# Editing a minibinder against the pilus assembly protein PilP

A phenylalanine on a β-strand of the target marked the binding site, with isoleucine and methionine side chains nearby and an arginine to one side. The target was the pilus assembly protein PilP from a Paracoccaceae bacterium, or possibly one domain of it, and the binder was a 65-residue minibinder.

Target sequence: MTQASSGGATPPSVAGPATQSADLSRNQPVVIGIFGPANALNAMVRLPGGRTVTVAPGEKLRGRQVLAIDDHGVILAQGGRQERLSLP

Starting binder: DPPVFKLDKNSTDRARVPFFKDETTKIPIEIDGEVWNLTFYPERNEVATVYFDDDGKLKVVLEDA

Computed backbone of the complex, before any changes:
Amino acid sequence: MTQASSGGATPPSVAGPATQSADLSRNQPVVIGIFGPANALNAMVRLPGGRTVTVAPGEKLRGRQVLAIDDHGVILAQGGRQERLSLP
Amino acid sequence: DPPVFKLDKNSTDRARVPFFKDETTKIPIEIDGEVWNLTFYPERNEVATVYFDDDGKLKVVLEDA
């Protein structure tokens, strides 16, 4: 059974004249994976250079301390503020 | 039993999981009787090798497919 498709109509790309270069956030760390037990989640983050690192709460990501990891993303410290990196 | 990957901290087994560009992959892995969920959203076709290192830490290594 190599075929499991439902929804046999795939709409073509018909959103108006779309001239776009979507360079949104490609120079930022991207959370590409979250894994682990619910009380000790780790996050896998792809850095802008293409390297992948795994971090846990209390570790640093590019010099910013990881405050928390949940199934929505990673929360980082930035000075006295928080920054959230979300799964795409 | 469903086809889930299983790893033991005392094992040298490795789980190799292919995932595809633009497709969210959620993989249950049973570790020491607990089910962990690995959620990936890759930017390209990659293979994840999941194993425990010599320190007993879970490692995930991504390689181009």

All structures and binding outcomes here were predictions, with no experimental measurements behind them.

In the starting model, the binder's fourth strand paired with the target, forming backbone hydrogen bonds from Thr39 and Tyr41 to target Ile34 and Ile32. Its sixth strand laid Leu58, Val60 and Leu62 across target Phe35, Met44 and Ile32. Each variant was made from, and compared with, the best design so far, called the parent.

## 1. W36R

With W36R in place, predicted binding fell. Binder Trp36, on the fourth strand, had rested against the target loop at Gly36 and Pro37, whereas the variant could not be placed reliably. A flexible, charged side chain was probably a poor substitute for a broad, largely nonpolar ring. The edit was dropped.

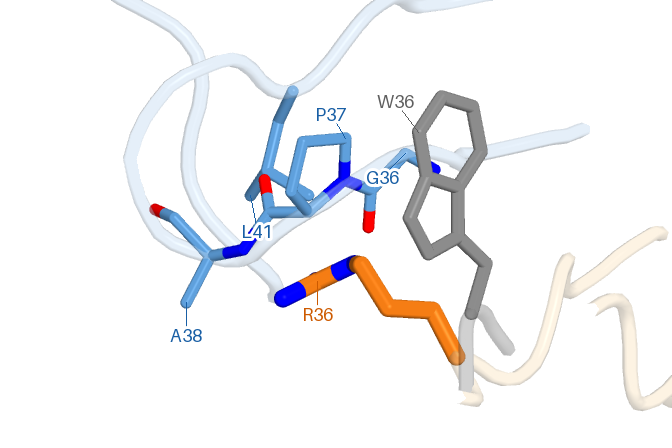
W36R laid onto the parent's pose, with the old side chain gray, the new one orange, and target Gly36, Pro37, Ala38 and Leu41 blue. These views use one predicted model apiece and draw its polar contacts as dashes; a bond that most other predictions lack is treated as absent in the text.

## 2. E43Q

According to the prediction, E43Q made the binder no better or worse at holding the target. Glu43, in a binder loop, had formed a salt bridge with target Arg46, while the neutral glutamine only grazed target Val30, Ile32 and Arg46. That charge pair apparently added little, and the parent stayed.

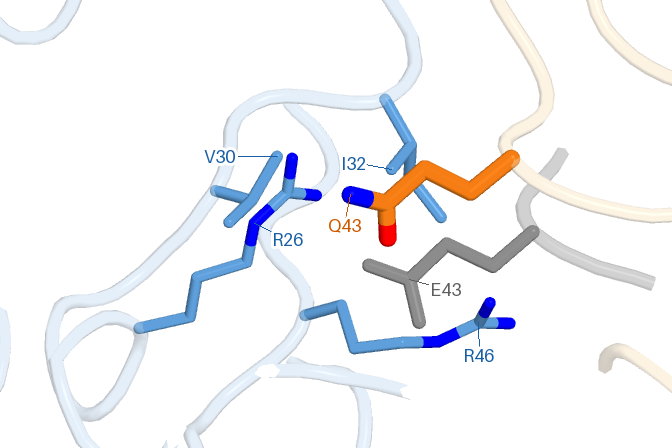
E43Q beside target Arg26, Val30, Ile32 and Arg46.

## 3. F40M

The thing to know about F40M is that it strengthened the modelled interaction with the target. On the binder's fourth strand, Phe40 had lain against target Gly33. Methionine reached target Ile32 and Met44 instead, and binder Tyr41 gained packing against target Ile32 and Gly33. A flexible hydrophobic chain may have fitted this surface better than a rigid ring. This variant became the parent.

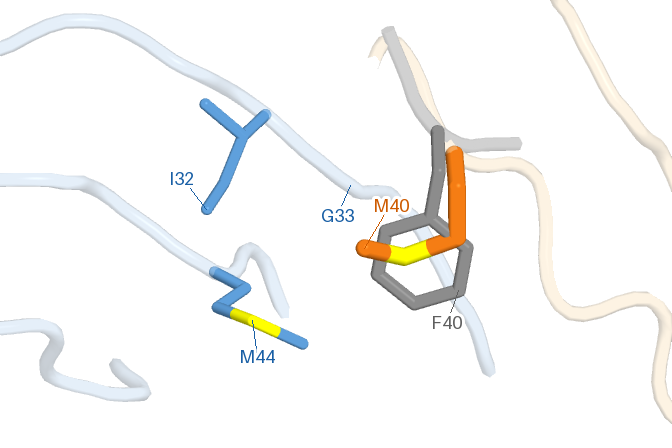
F40M beside target Ile32, Gly33 and Met44.

## 4. R44L/L62A

For the R44L/L62A variant, predicted target binding was greatly diminished. Binder loop residue Arg44 had sat near the like charge of target Arg46, and binder Leu62 had touched target Ile32 and Met44. Removing a repulsion might have seemed helpful, but the variant had no dependable pose, and this comparison alone could not assign the loss to either edit. Neither was kept.

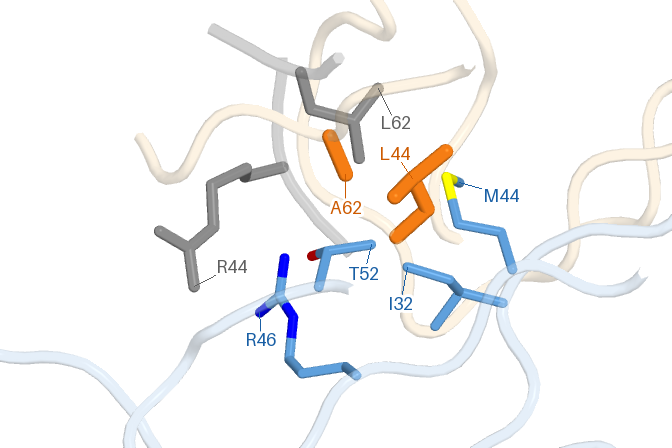
R44L/L62A with target Ile32, Met44, Arg46 and Thr52.

## 5. L38P

Next to the parent, the L38P variant was predicted to bind far worse. Binder Leu38 had leaned on target Phe35, and with proline no convincing complex emerged. Proline lacks an amide hydrogen and restricts the backbone, so at this position it probably distorted the pairing strand as well as removing a hydrophobic contact. Leucine stayed.

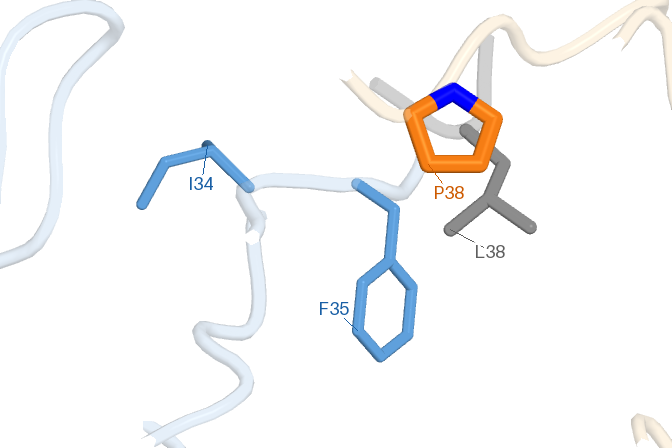
L38P beside target Ile34 and Phe35.

## 6. L62A

With L62A alone in place, computed binding stayed about level. Alanine on the binder's sixth strand kept the contact with target Met44 and lost that with Ile32, while binder Val60 gained a backbone hydrogen bond to target Thr54. The parent was retained. This tolerance suggested that the large loss in variant 4 came from R44L, either alone or in combination with L62A.

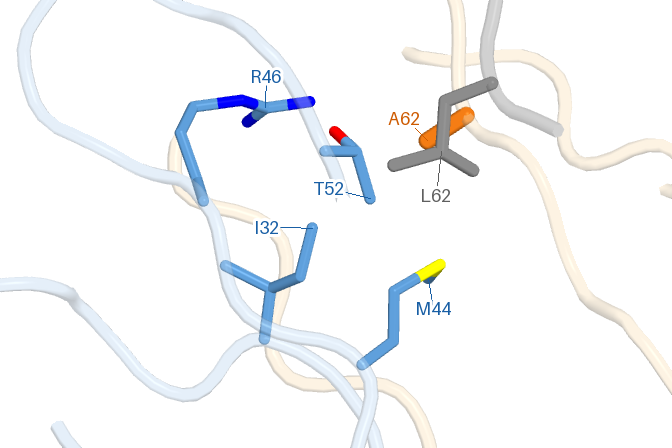
L62A with target Ile32, Met44, Arg46 and Thr52.

## 7. W36F

According to the prediction, W36F left the binder about as good at holding the target. Phenylalanine covered target Gly36 and Pro37 as tryptophan had, so a smaller nonpolar ring seemed sufficient. Elsewhere, binder Glu43 met target Val30, and binder Tyr41 lost touch with target Gly33. The edit was not carried forward.

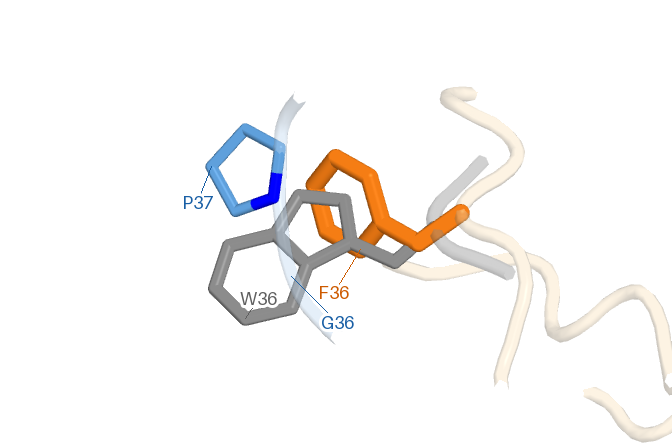
W36F beside target Gly36 and Pro37.

## 8. E34D

E34D left the modelled interaction with the target essentially alone. Glu34, on the binder's fourth strand, had only brushed target Pro37, and the shorter aspartate made no lasting contact. With the charge conserved, there was presumably little to lose. The parent stayed.

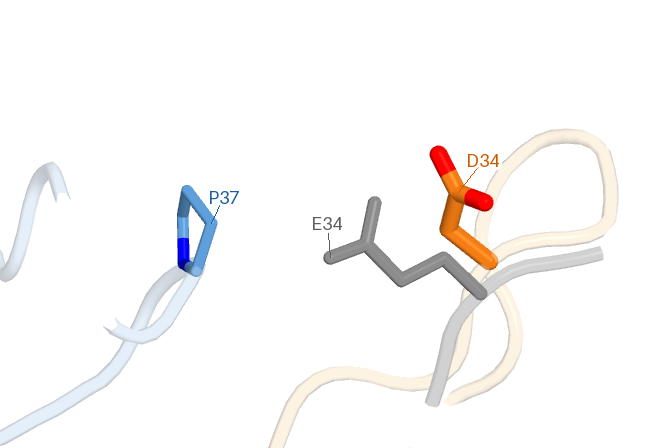
E34D near target Pro37.

## 9. P42A

For the P42A variant, predicted target binding was enhanced. Neither residue at this fourth-strand position made steady contact with the target. Elsewhere, binder Thr24 gained a hydrogen bond to the backbone of target Pro88, and binder Thr39 settled against target Leu87. Binder Tyr41 lost its packing with target Gly33 and Leu87, and binder Glu46 its salt bridge with target Arg46. Removing proline may have let the strand adjust, an indirect effect. This variant became the parent.

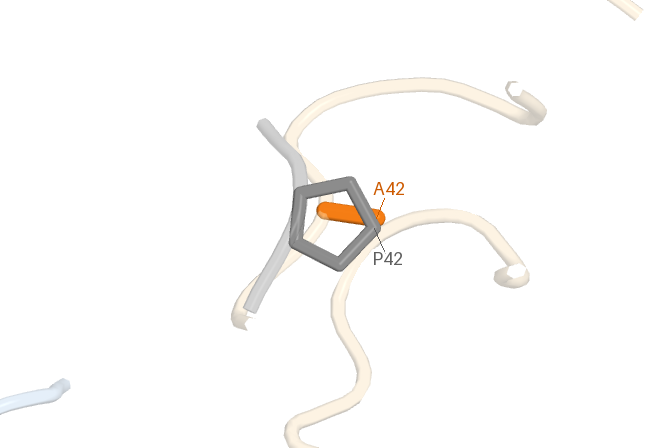
P42A, with no target residue close enough to be drawn.

## 10. I31V

Next to the parent, the I31V variant was expected to bind about equally well. Neither isoleucine nor valine engaged the target from this spot on the binder's third strand. Both are β-branched and suit strands, which may explain the tolerance. The edit was set aside.

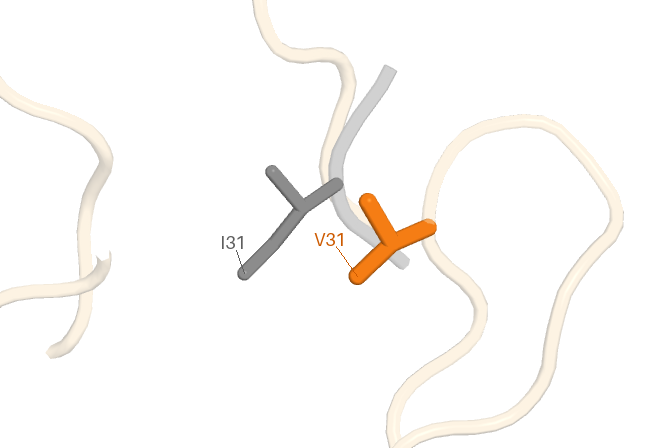
I31V, with no target residue near enough to show.

## 11. L38F

With L38F in place, predicted binding held roughly steady. The binder's new ring lay against target Phe35, as leucine had. Taken with L38P, this suggested that the position accepted hydrophobic residues compatible with a strand, without rewarding extra bulk. The parent was unchanged.

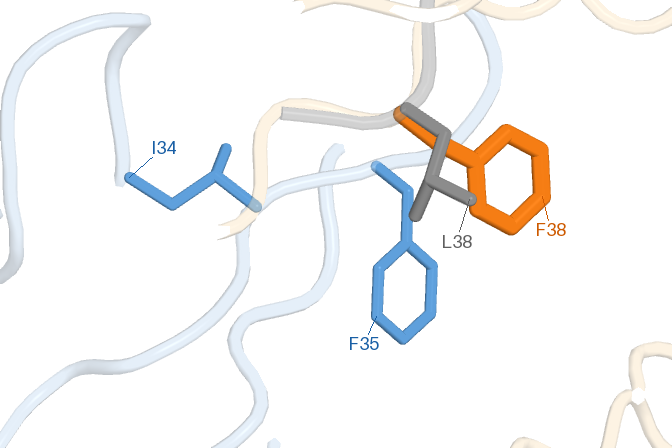
L38F beside target Ile34 and Phe35.

## 12. Y41A

According to the prediction, Y41A made the binder worse at holding the target. Alanine preserved the fourth strand's backbone hydrogen bond to target Ile32 and still touched target Pro88, but lost tyrosine's packing against Ile32. The contacts of binder Thr24 and Thr39 with target Pro88 and Leu87 also vanished, although binder Glu46 regained its salt bridge with target Arg46. The large ring probably supported packing that strand pairing alone could not supply. Tyrosine stayed.

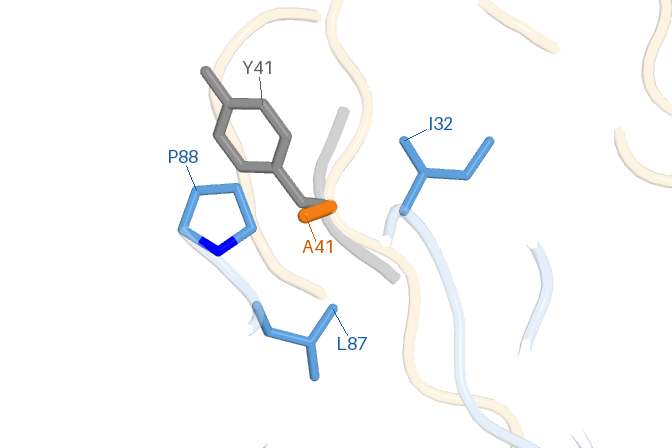
Y41A with target Ile32, Leu87 and Pro88.

## 13. D1G/N37P

The thing to know about D1G/N37P is that it strengthened the computed interaction. The binder's first residue had no stable target contact in either form, and position 37, on its fourth strand, only skimmed target Ile34, Phe35 and Gly36 before and after. The contacts did not explain the gain, and neither edit could be credited separately. Both entered the parent.

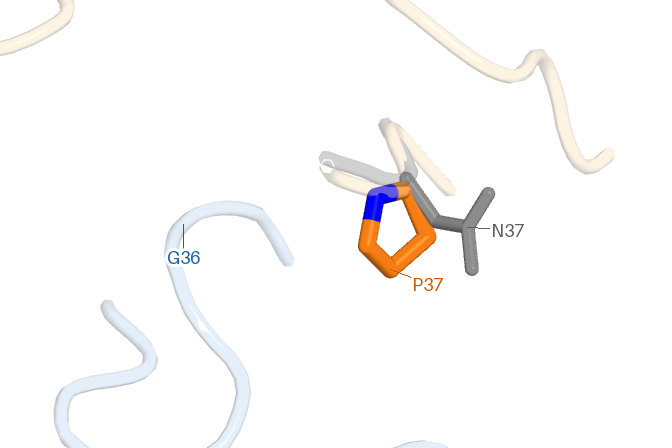
N37P beside target Gly36.

## 14. W36Y

For the W36Y variant, predicted target binding was diminished. Tyrosine still covered target Gly36 and Pro37, although binder Glu43 lost its packing against target Arg46. Since phenylalanine had been tolerated and arginine had not, the polar hydroxyl may have been unwelcome, though those variants came from earlier parents. Tryptophan stayed.

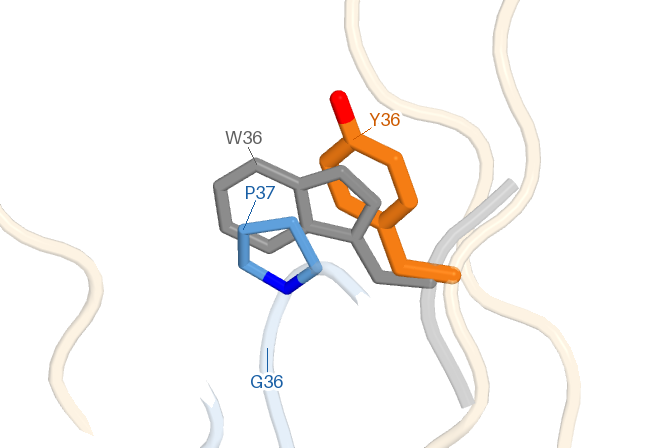
W36Y beside target Gly36 and Pro37.

## 15. P28L

Next to the parent, the P28L variant was predicted to bind better. Neither residue at this third-strand position held a target contact, but the binder shifted on the target. Binder Ile29 and Trp36 now reached target Phe35, and binder Pro37 formed a backbone hydrogen bond with target Gly36. In exchange, binder Met40 left target Ile32 and Gly33, and binder Tyr41 stopped packing against that isoleucine. Replacing proline may have freed the third strand to approach the target's phenylalanine. This variant became the parent.

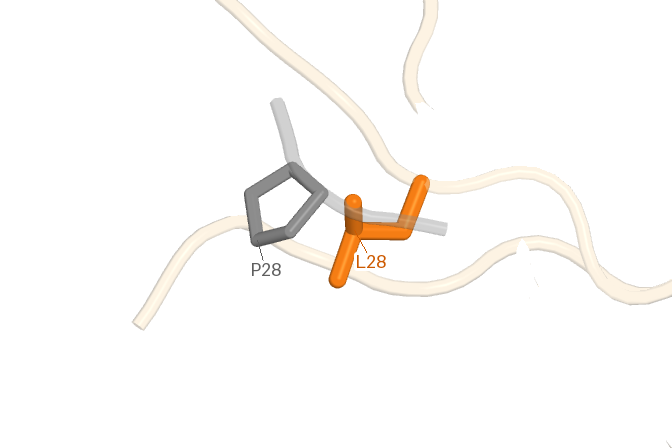
P28L, with no target residue within drawing distance.

## 16. V60S

With V60S in place, predicted binding fell sharply. Val60, on the binder's sixth strand, had nestled against target Ile32 and Met44 and made a backbone hydrogen bond to target Thr52. Serine kept only a faint touch on Met44. The pose moved, and binder Ile29 and Trp36 lost target Phe35, while binder Thr24 lost target Leu87. New contacts from binder Tyr41, Glu43 and Leu62 did not compensate. A small polar side chain probably left this hydrophobic patch poorly covered, and the edit was dropped.

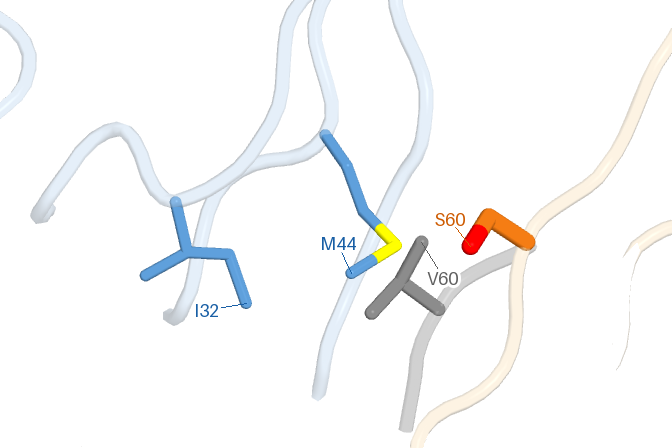
V60S beside target Ile32 and Met44.

## The resulting design

The best design was variant 15, which carried D1G/P28L/N37P/F40M/P42A. It was predicted to bind far better than the starting binder, and its interface was modelled with confidence.

Final binder: GPPVFKLDKNSTDRARVPFFKDETTKILIEIDGEVWPLTMYAERNEVATVYFDDDGKLKVVLEDA

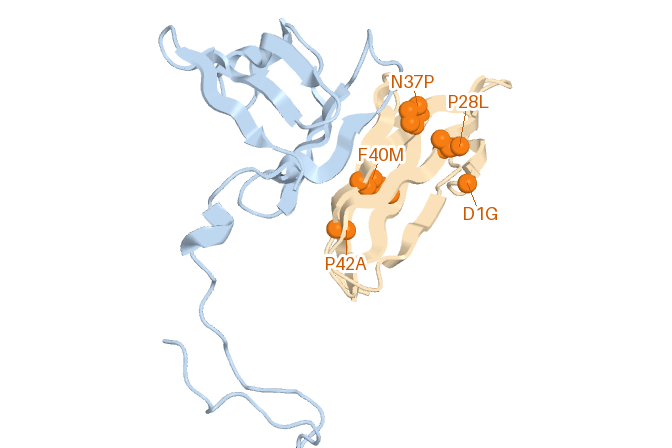
The whole final complex, with the target pale blue, the binder pale orange, and side chains that differ from the start as orange spheres.

## What this target wanted from a binder

The predictions favored a paired strand flanked by hydrophobic packing. Binder Pro37, Thr39 and Tyr41 made backbone hydrogen bonds with target Gly36, Ile34 and Ile32. Binder Ile29, Trp36, Leu38 and Leu58 gathered around target Phe35, while binder Val60 covered target Ile32 and Met44, and binder Thr24 held target Leu87 and Pro88. Salt bridges joined binder Glu43, Glu46 and Lys57 to target Arg26, Arg46 and Glu59, respectively, though no variant showed them to be essential.

On the binder, the models preferred tryptophan or phenylalanine at 36, leucine or phenylalanine at 38, tyrosine over alanine at 41, and hydrophobic valine at 60, while 62 tolerated alanine. Methionine at 40 helped when introduced, although its contacts later faded. Proline depended on position: replacing it at 28 and 42 improved predicted binding without direct contact, and it was accepted at 37 alongside D1G. The predictions argued against proline at 38, arginine or tyrosine at 36, serine at 60, and the R44L/L62A pair.